# Substitutions in a minibinder against a carboxypeptidase regulatory-like domain protein

The target was a carboxypeptidase regulatory-like domain protein from Pseudomonadota, possibly one domain of a longer chain. Its binding site consisted of a largely hydrophobic strand surface and the surrounding loops.

Target sequence: MRGVFAGLAGLAAAMAVSAAELRVAVRDARGQPLPGAVVMLESPQASAAVRPMTGVEMVQRDKAFVPEVLVVTRGTAVAFPNHDTVRHHVYSLSPVKPFEIKLYAGTPANPVVFDRAGVALLGCNIHDHMVAWVVVADTPHHARADARGEARLHGVPPGGYALVVWHRDLPVGAAGVRRAVTLREGAPAVVEAVLTEVAR

Starting 75-residue minibinder: MSLEEKLEELEEIVREGGEDRKEKVEELVEKAETKEEAEKLLELFKDVVKATGGGSARDYLAVVKVARKRIEELE

Predicted structure:
Amino acid sequence: MRGVFAGLAGLAAAMAVSAAELRVAVRDARGQPLPGAVVMLESPQASAAVRPMTGVEMVQRDKAFVPEVLVVTRGTAVAFPNHDTVRHHVYSLSPVKPFEIKLYAGTPANPVVFDRAGVALLGCNIHDHMVAWVVVADTPHHARADARGEARLHGVPPGGYALVVWHRDLPVGAAGVRRAVTLREGAPAVVEAVLTEVAR
Amino acid sequence: MSLEEKLEELEEIVREGGEDRKEKVEELVEKAETKEEAEKLLELFKDVVKATGGGSARDYLAVVKVARKRIEELE
Repeated sequence: MRGVFAGLAGLAAAMAVSAAELRVAVRDARGQPLPGAVVMLESPQASAAVRPMTGVEMVQRDKAFVPEVLVVTRGTAVAFPNHDTVRHHVYSLSPVKPFEIKLYAGTPANPVVFDRAGVALLGCNIHDHMVAWVVVADTPHHARADARGEARLHGVPPGGYALVVWHRDLPVGAAGVRRAVTLREGAPAVVEAVLTEVAR
Repeated sequence: MSLEEKLEELEEIVREGGEDRKEKVEELVEKAETKEEAEKLLELFKDVVKATGGGSARDYLAVVKVARKRIEELE
């Protein structure tokens, strides 16, 4: 007696996660590497995928901001603990996030939320040499250039992006590099970004 | 020096640049005689820096600090 069971073939649609890689060499106008440059890949899809980071701090220690350049995603709350024994003042006049925290010790009760993409330049009213930047990324796809001026981005969905490159040595108000790139699966894309406004 | 003369000199100093840009701008800001003058000088400084790609962040913030202090003094 033949029993025929028509087995339902399960169609497991394997959703292949496509991934691209980008390598960016960041140079000044003289061809010198720009360590610490911030490289971002922006798109409507990347913007929609952004999530705020948690537990983010910019510390004041030894009369300096640490780190001097902080990269966060849009919507991230940043605390400003003062680990010095002297009181500090923190302010930004940048349109992306104007704010002021007047003379304080310890950690202010309320963090500062950076909910608009762009670059905030921070200072201290008391200490002229205290300078920092908060770079607010509208993308999860960002990286810092290493000592050789090279940044690498991994796990990027293939597609069209705006490549955005910024460096702390750009003159105030300078936009840096913004150019279209298309990323595909396979061999890493390689791009050179020259920040011509960083010259010296 | 009139306000108009101060504003014209500020714009020229920022456009020309040079090693003493910061000190020259700070000196002009210190000469503001009213809160309104100091506010106008600060706003023009910010606008010209945006338009011309002004100097370093440290020098920019030093000028901003002097201007904010002057505004408070004239309140």

The target's strands presented Y91, L121, V131 and W133, while its loops supplied L93 to P95, the more polar stretch from N125 to H129, and P171 to G173. The binder met this site with helix 3, helix 4 and the loop between them. All structures were computer models, and the effects on binding were predicted from them rather than measured.

## 1. T52->A and L61->F

The first mutant changed binder T52, a helix 3 residue with no consistent target contact, and L61 in helix 4, which rested on target Y91, L121 and V131. The pair was predicted to be deleterious and was dropped. No reliable bound arrangement emerged. Phenylalanine may have been too bulky for the strand surface, but neither substitution was tested alone.

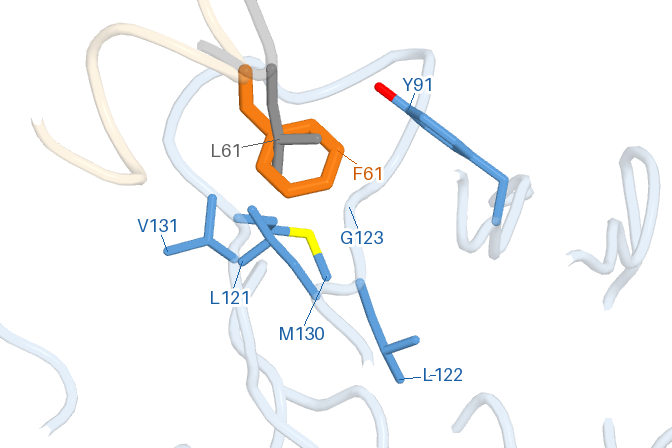
L61->F near target Y91, L121 and V131, with the old side chain in gray, the new one in orange and target residues in blue. Only one of the repeated predictions is pictured each time, with dashes for its possible hydrogen bonds; the text goes by what most predictions agree on, which may be fewer bonds.

## 2. V49->L

Binder V49 in helix 3, which lay against target V172, was lengthened to leucine. The mutant ranked about level with the start, which remained the working design. L49 only grazed target P171. Binder K50 gained contact with target G173, while binder G55 lost its backbone hydrogen bond to V172, and these changes may have offset each other.

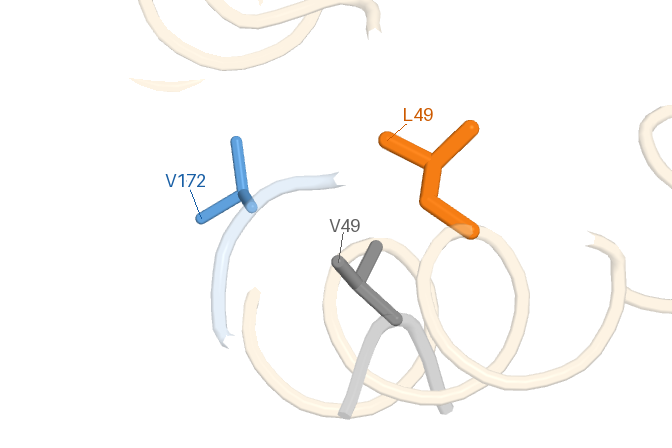
V49->L beside target V172.

## 3. K50->Y

Tyrosine replaced binder K50, a helix 3 residue that only brushed target P95. This substitution was predicted to strengthen binding greatly and entered the working design. Y50 hydrogen-bonded to target S94 and nestled against S94, P95, V172 and G173, while binder L61 gained contact with target G123. The rigid ring probably filled the space between the target loops better than a flexible, charged lysine.

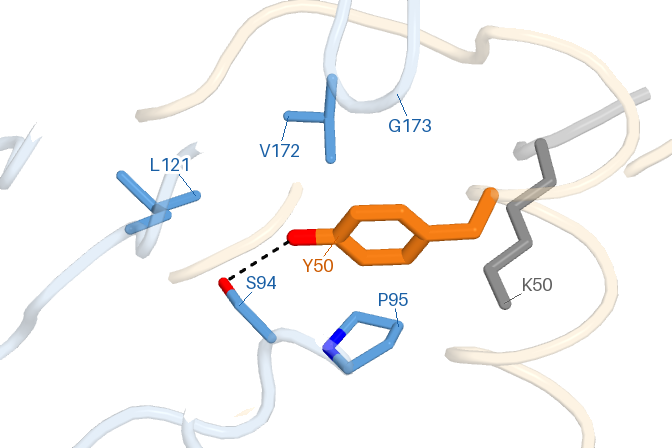
K50->Y with target S94, P95, V172 and G173.

## 4. G55->I

In the binder loop, G55 shared a backbone hydrogen bond with target V172 and was changed to isoleucine. The mutant ranked higher and was carried forward. I55 kept that bond, although binder G54 lost its own to V172 and binder K65 lost one to the backbone of target I126. These contacts did not explain the gain; a less flexible loop was one possibility.

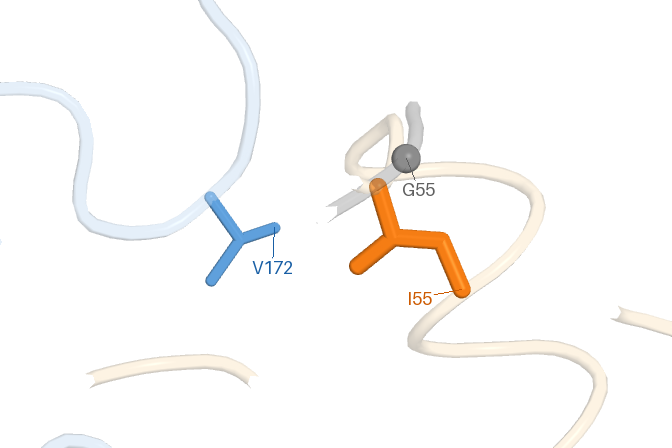
G55->I next to target V172.

## 5. K46->V and R68->F

Binder K46 in helix 3 leaned on target L93. Binder R68 in helix 4 hydrogen-bonded to target H89 and N125, touched Y91 and formed a salt bridge with E100. With valine and phenylalanine in their respective places, the mutant was predicted to bind better and became the working design.

V46 still met L93, and F68 lay against Y91, L93 and N125. Hydrophobic coverage of this patch may have been worth more than arginine's polar bonds, which compete with water, although the contributions of the two substitutions could not be separated.

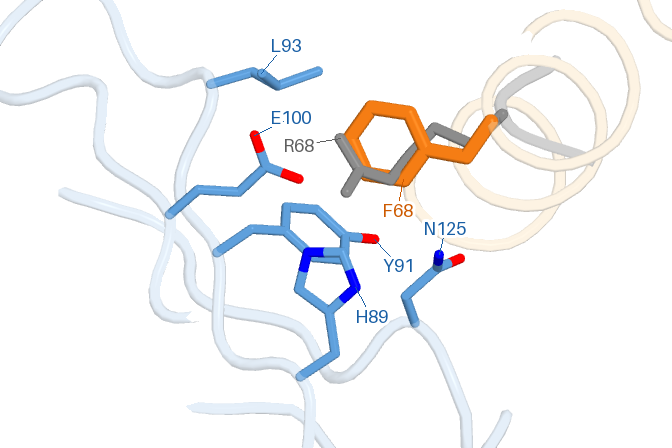
R68->F among target H89, Y91, L93, E100 and N125.

## 6. G53->Y

Binder loop residue G53, in marginal contact with target V172, became tyrosine. The substitution was predicted to be neutral and was not kept. Y53 reached target G173 and A174, but contact at the rim of the site perhaps buried too little surface to matter.

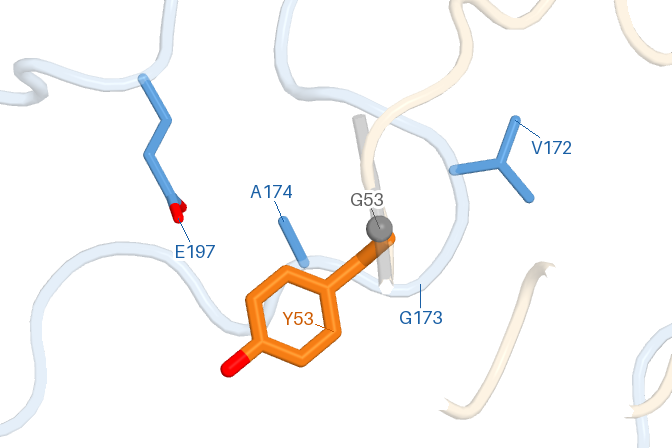
G53->Y near target V172, G173 and A174.

## 7. K65->R

Arginine replaced binder K65 in helix 4, which formed a salt bridge with target D128 and had regained its hydrogen bond to the I126 backbone. Predicted binding was essentially unchanged, so lysine stayed. R65 preserved the salt bridge and the contact with D128 but lacked the bond to I126, suggesting that this bond contributed little.

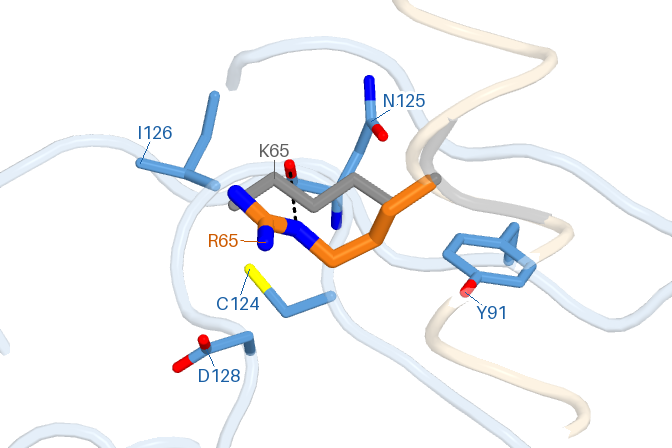
K65->R with target N125, I126 and D128.

## 8. G54->V and F68->T

This mutant altered binder G54, a loop residue that skimmed target P171 and V172, and binder F68, which covered target Y91, L93 and N125. It ranked about the same as the working design and was set aside.

V54 remained peripheral, and T68 made only glancing contact with N125. Binder L61 also lost contact with target G123, and binder K65 lost its bond to target I126. The contacts did not explain why these losses were tolerated. Either valine compensated, or the ring at position 68 mattered less than its contacts implied.

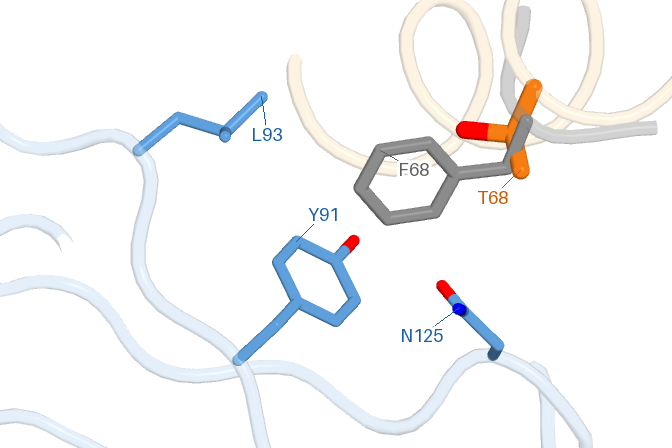
F68->T beside target Y91, L93 and N125.

## 9. K65->S

Binder K65, the partner of target D128 and I126, was shortened to serine. The effect was predicted to be neutral, and the working design kept lysine. S65 scarcely reached target N125 and D128 and made no salt bridge. Together with the arginine mutant, this suggested that the polar interactions here gave little net benefit, perhaps because water satisfied the same groups.

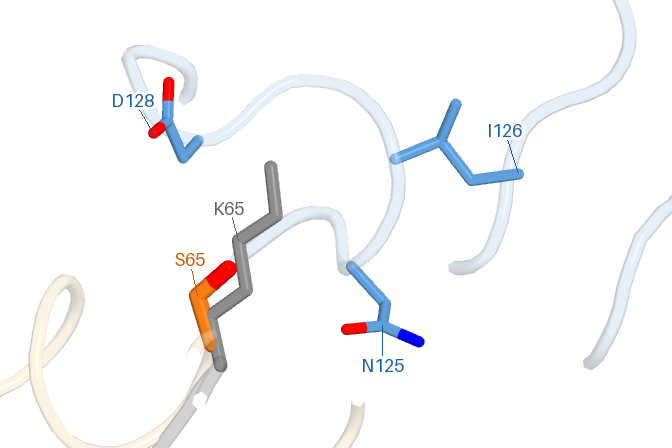
K65->S near target N125, I126 and D128.

## 10. V64->R

Binder V64 in helix 4 sat against target Y91 and L93 and was exchanged for arginine. The mutant was predicted to bind far worse and was rejected. R64 contacted Y91, L93 and G123 and hydrogen-bonded to N125 and the Y91 backbone. However, binder L61 lost contact with Y91, and binder K65 lost its bond to target I126. Burying a long, charged side chain on this hydrophobic patch and disturbing its neighbors probably cost more than the new bonds returned.

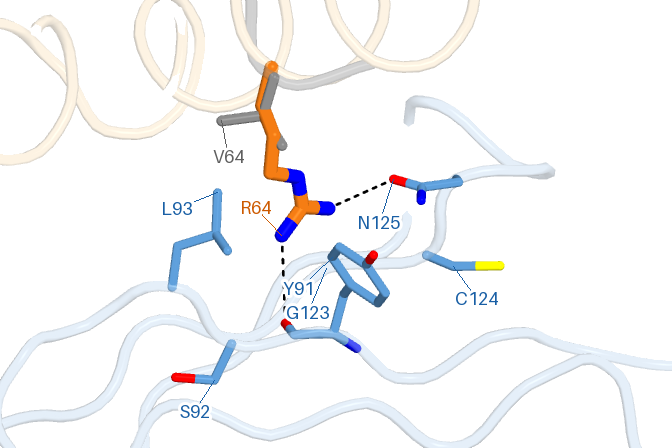
V64->R among target Y91, L93, G123 and N125.

## 11. V49->S and G54->W

Serine replaced binder V49, which rested on target V172, and tryptophan replaced binder G54, at the fringe of target P171 and V172. The ranking hardly moved, and neither substitution was retained. S49 made only faint contact with V172, while W54 found no stable partner on the target. Both positions appeared permissive, consistent with the earlier mutants there.

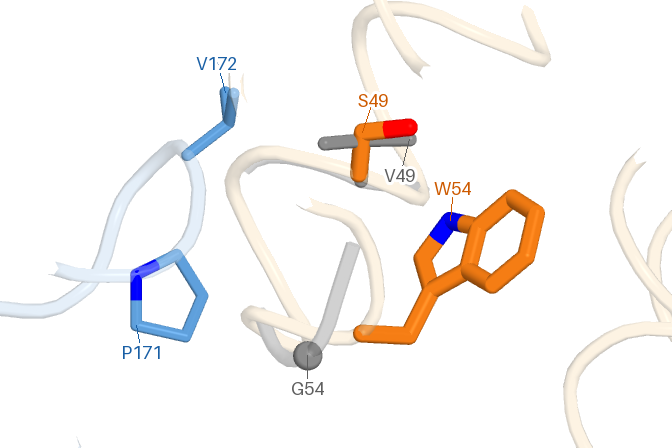
V49->S and G54->W with target P171 and V172.

## 12. I55->T

In the working design, binder I55 now lay against target V172 as well as bonding to its backbone. Substitution with threonine was predicted to be neutral and was not adopted. T55 lost the nonpolar contact but kept the backbone hydrogen bond. Threonine shares isoleucine's branching at the beta carbon and may have restrained the loop similarly.

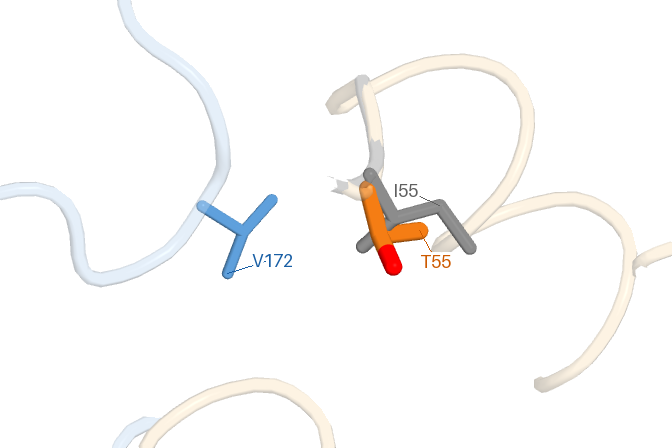
I55->T beside target V172.

## 13. Y50->S

Binder Y50, which hydrogen-bonded to target S94 and also contacted P95, V172 and G173, was reduced to serine. This was predicted to weaken binding, so tyrosine stayed. S50 retained contact only with P95. A hydroxyl on so short a side chain apparently could not stand in for a ring spanning the loops.

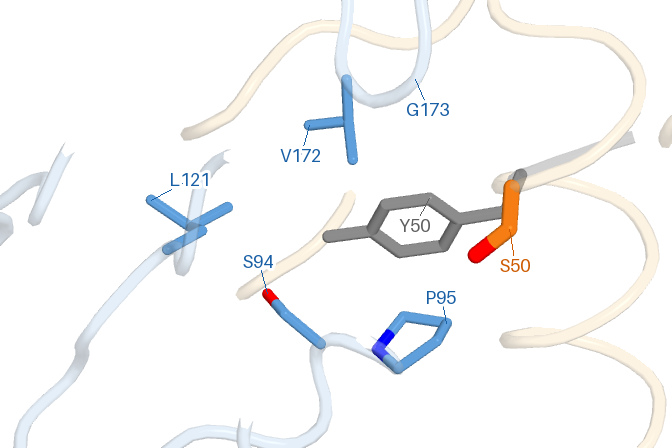
Y50->S among target S94, P95, V172 and G173.

## 14. I55->V

Valine replaced binder I55, trimming the side chain that touched target V172. The mutant ranked alongside the working design, which was left unchanged. V55 held the backbone bond to V172 without the nonpolar contact, and binder K65 lost its bond to target I126. As with threonine, loop conformation seemed more important than side-chain reach.

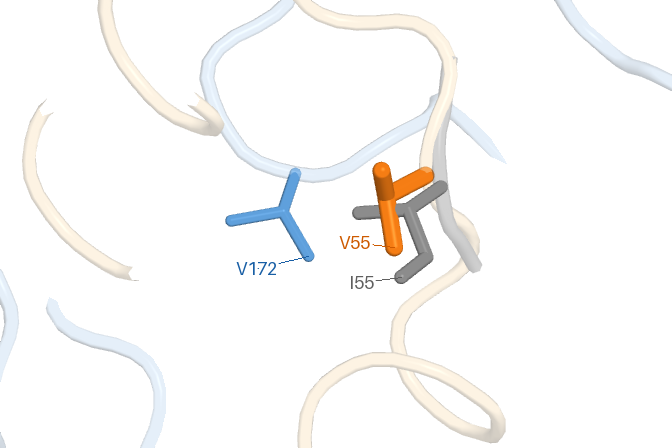
I55->V next to target V172.

## 15. A57->S

Binder A57 in helix 4, tucked against target L121 and W133, was changed to serine. No clear change in binding was predicted, and alanine was retained. S57 still met L121 but no longer W133. Serine was probably small enough to fit without disturbing the helix's placement.

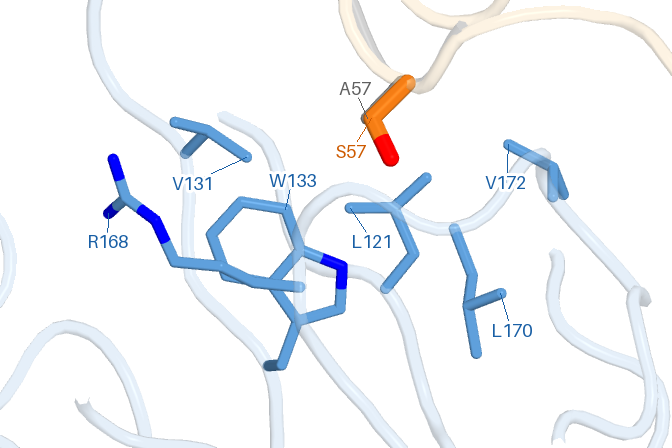
A57->S near target L121, V131 and W133.

## The resulting design and what the predictions favored

The best design carried K46->V, K50->Y, G55->I and R68->F. It ranked far higher than the start, and its interface was modelled with confidence.

Final sequence: MSLEEKLEELEEIVREGGEDRKEKVEELVEKAETKEEAEKLLELFVDVVYATGGISARDYLAVVKVAFKRIEELE

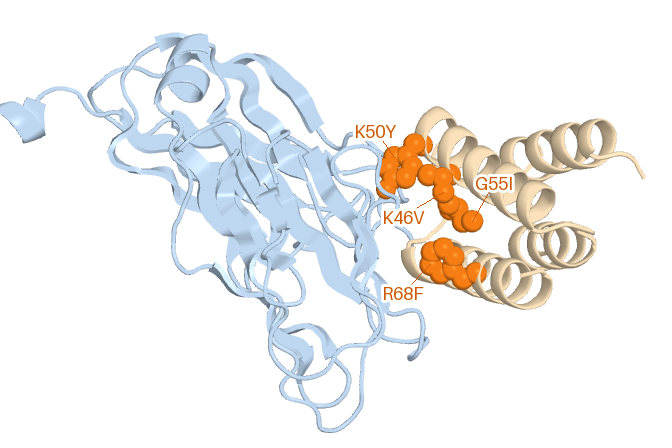
The whole final complex, with the target in pale blue, the binder in pale orange and the side chains that differ from the start as orange spheres.

The predictions favored a tyrosine at binder position 50, linking target S94 and P95 with V172 and G173. They also favored compact hydrophobic residues along helix 4, with V64 on target Y91 and L93 and, less certainly, L61 on the strands. Binder Y60 on target L121 and V172, and binder L42 on target L93, extended this surface but were never varied. Binder V46 and F68 were favored as a pair, though the ring was not shown to be essential.

At binder position 55, isoleucine ranked above glycine, and valine or threonine served about equally, each keeping the backbone bond to target V172. Binder positions 49, 53, 54, 57 and 65 tolerated the substitutions tried. The predictions argued against arginine at 64, lysine or serine at 50, and possibly a bulky ring at 61.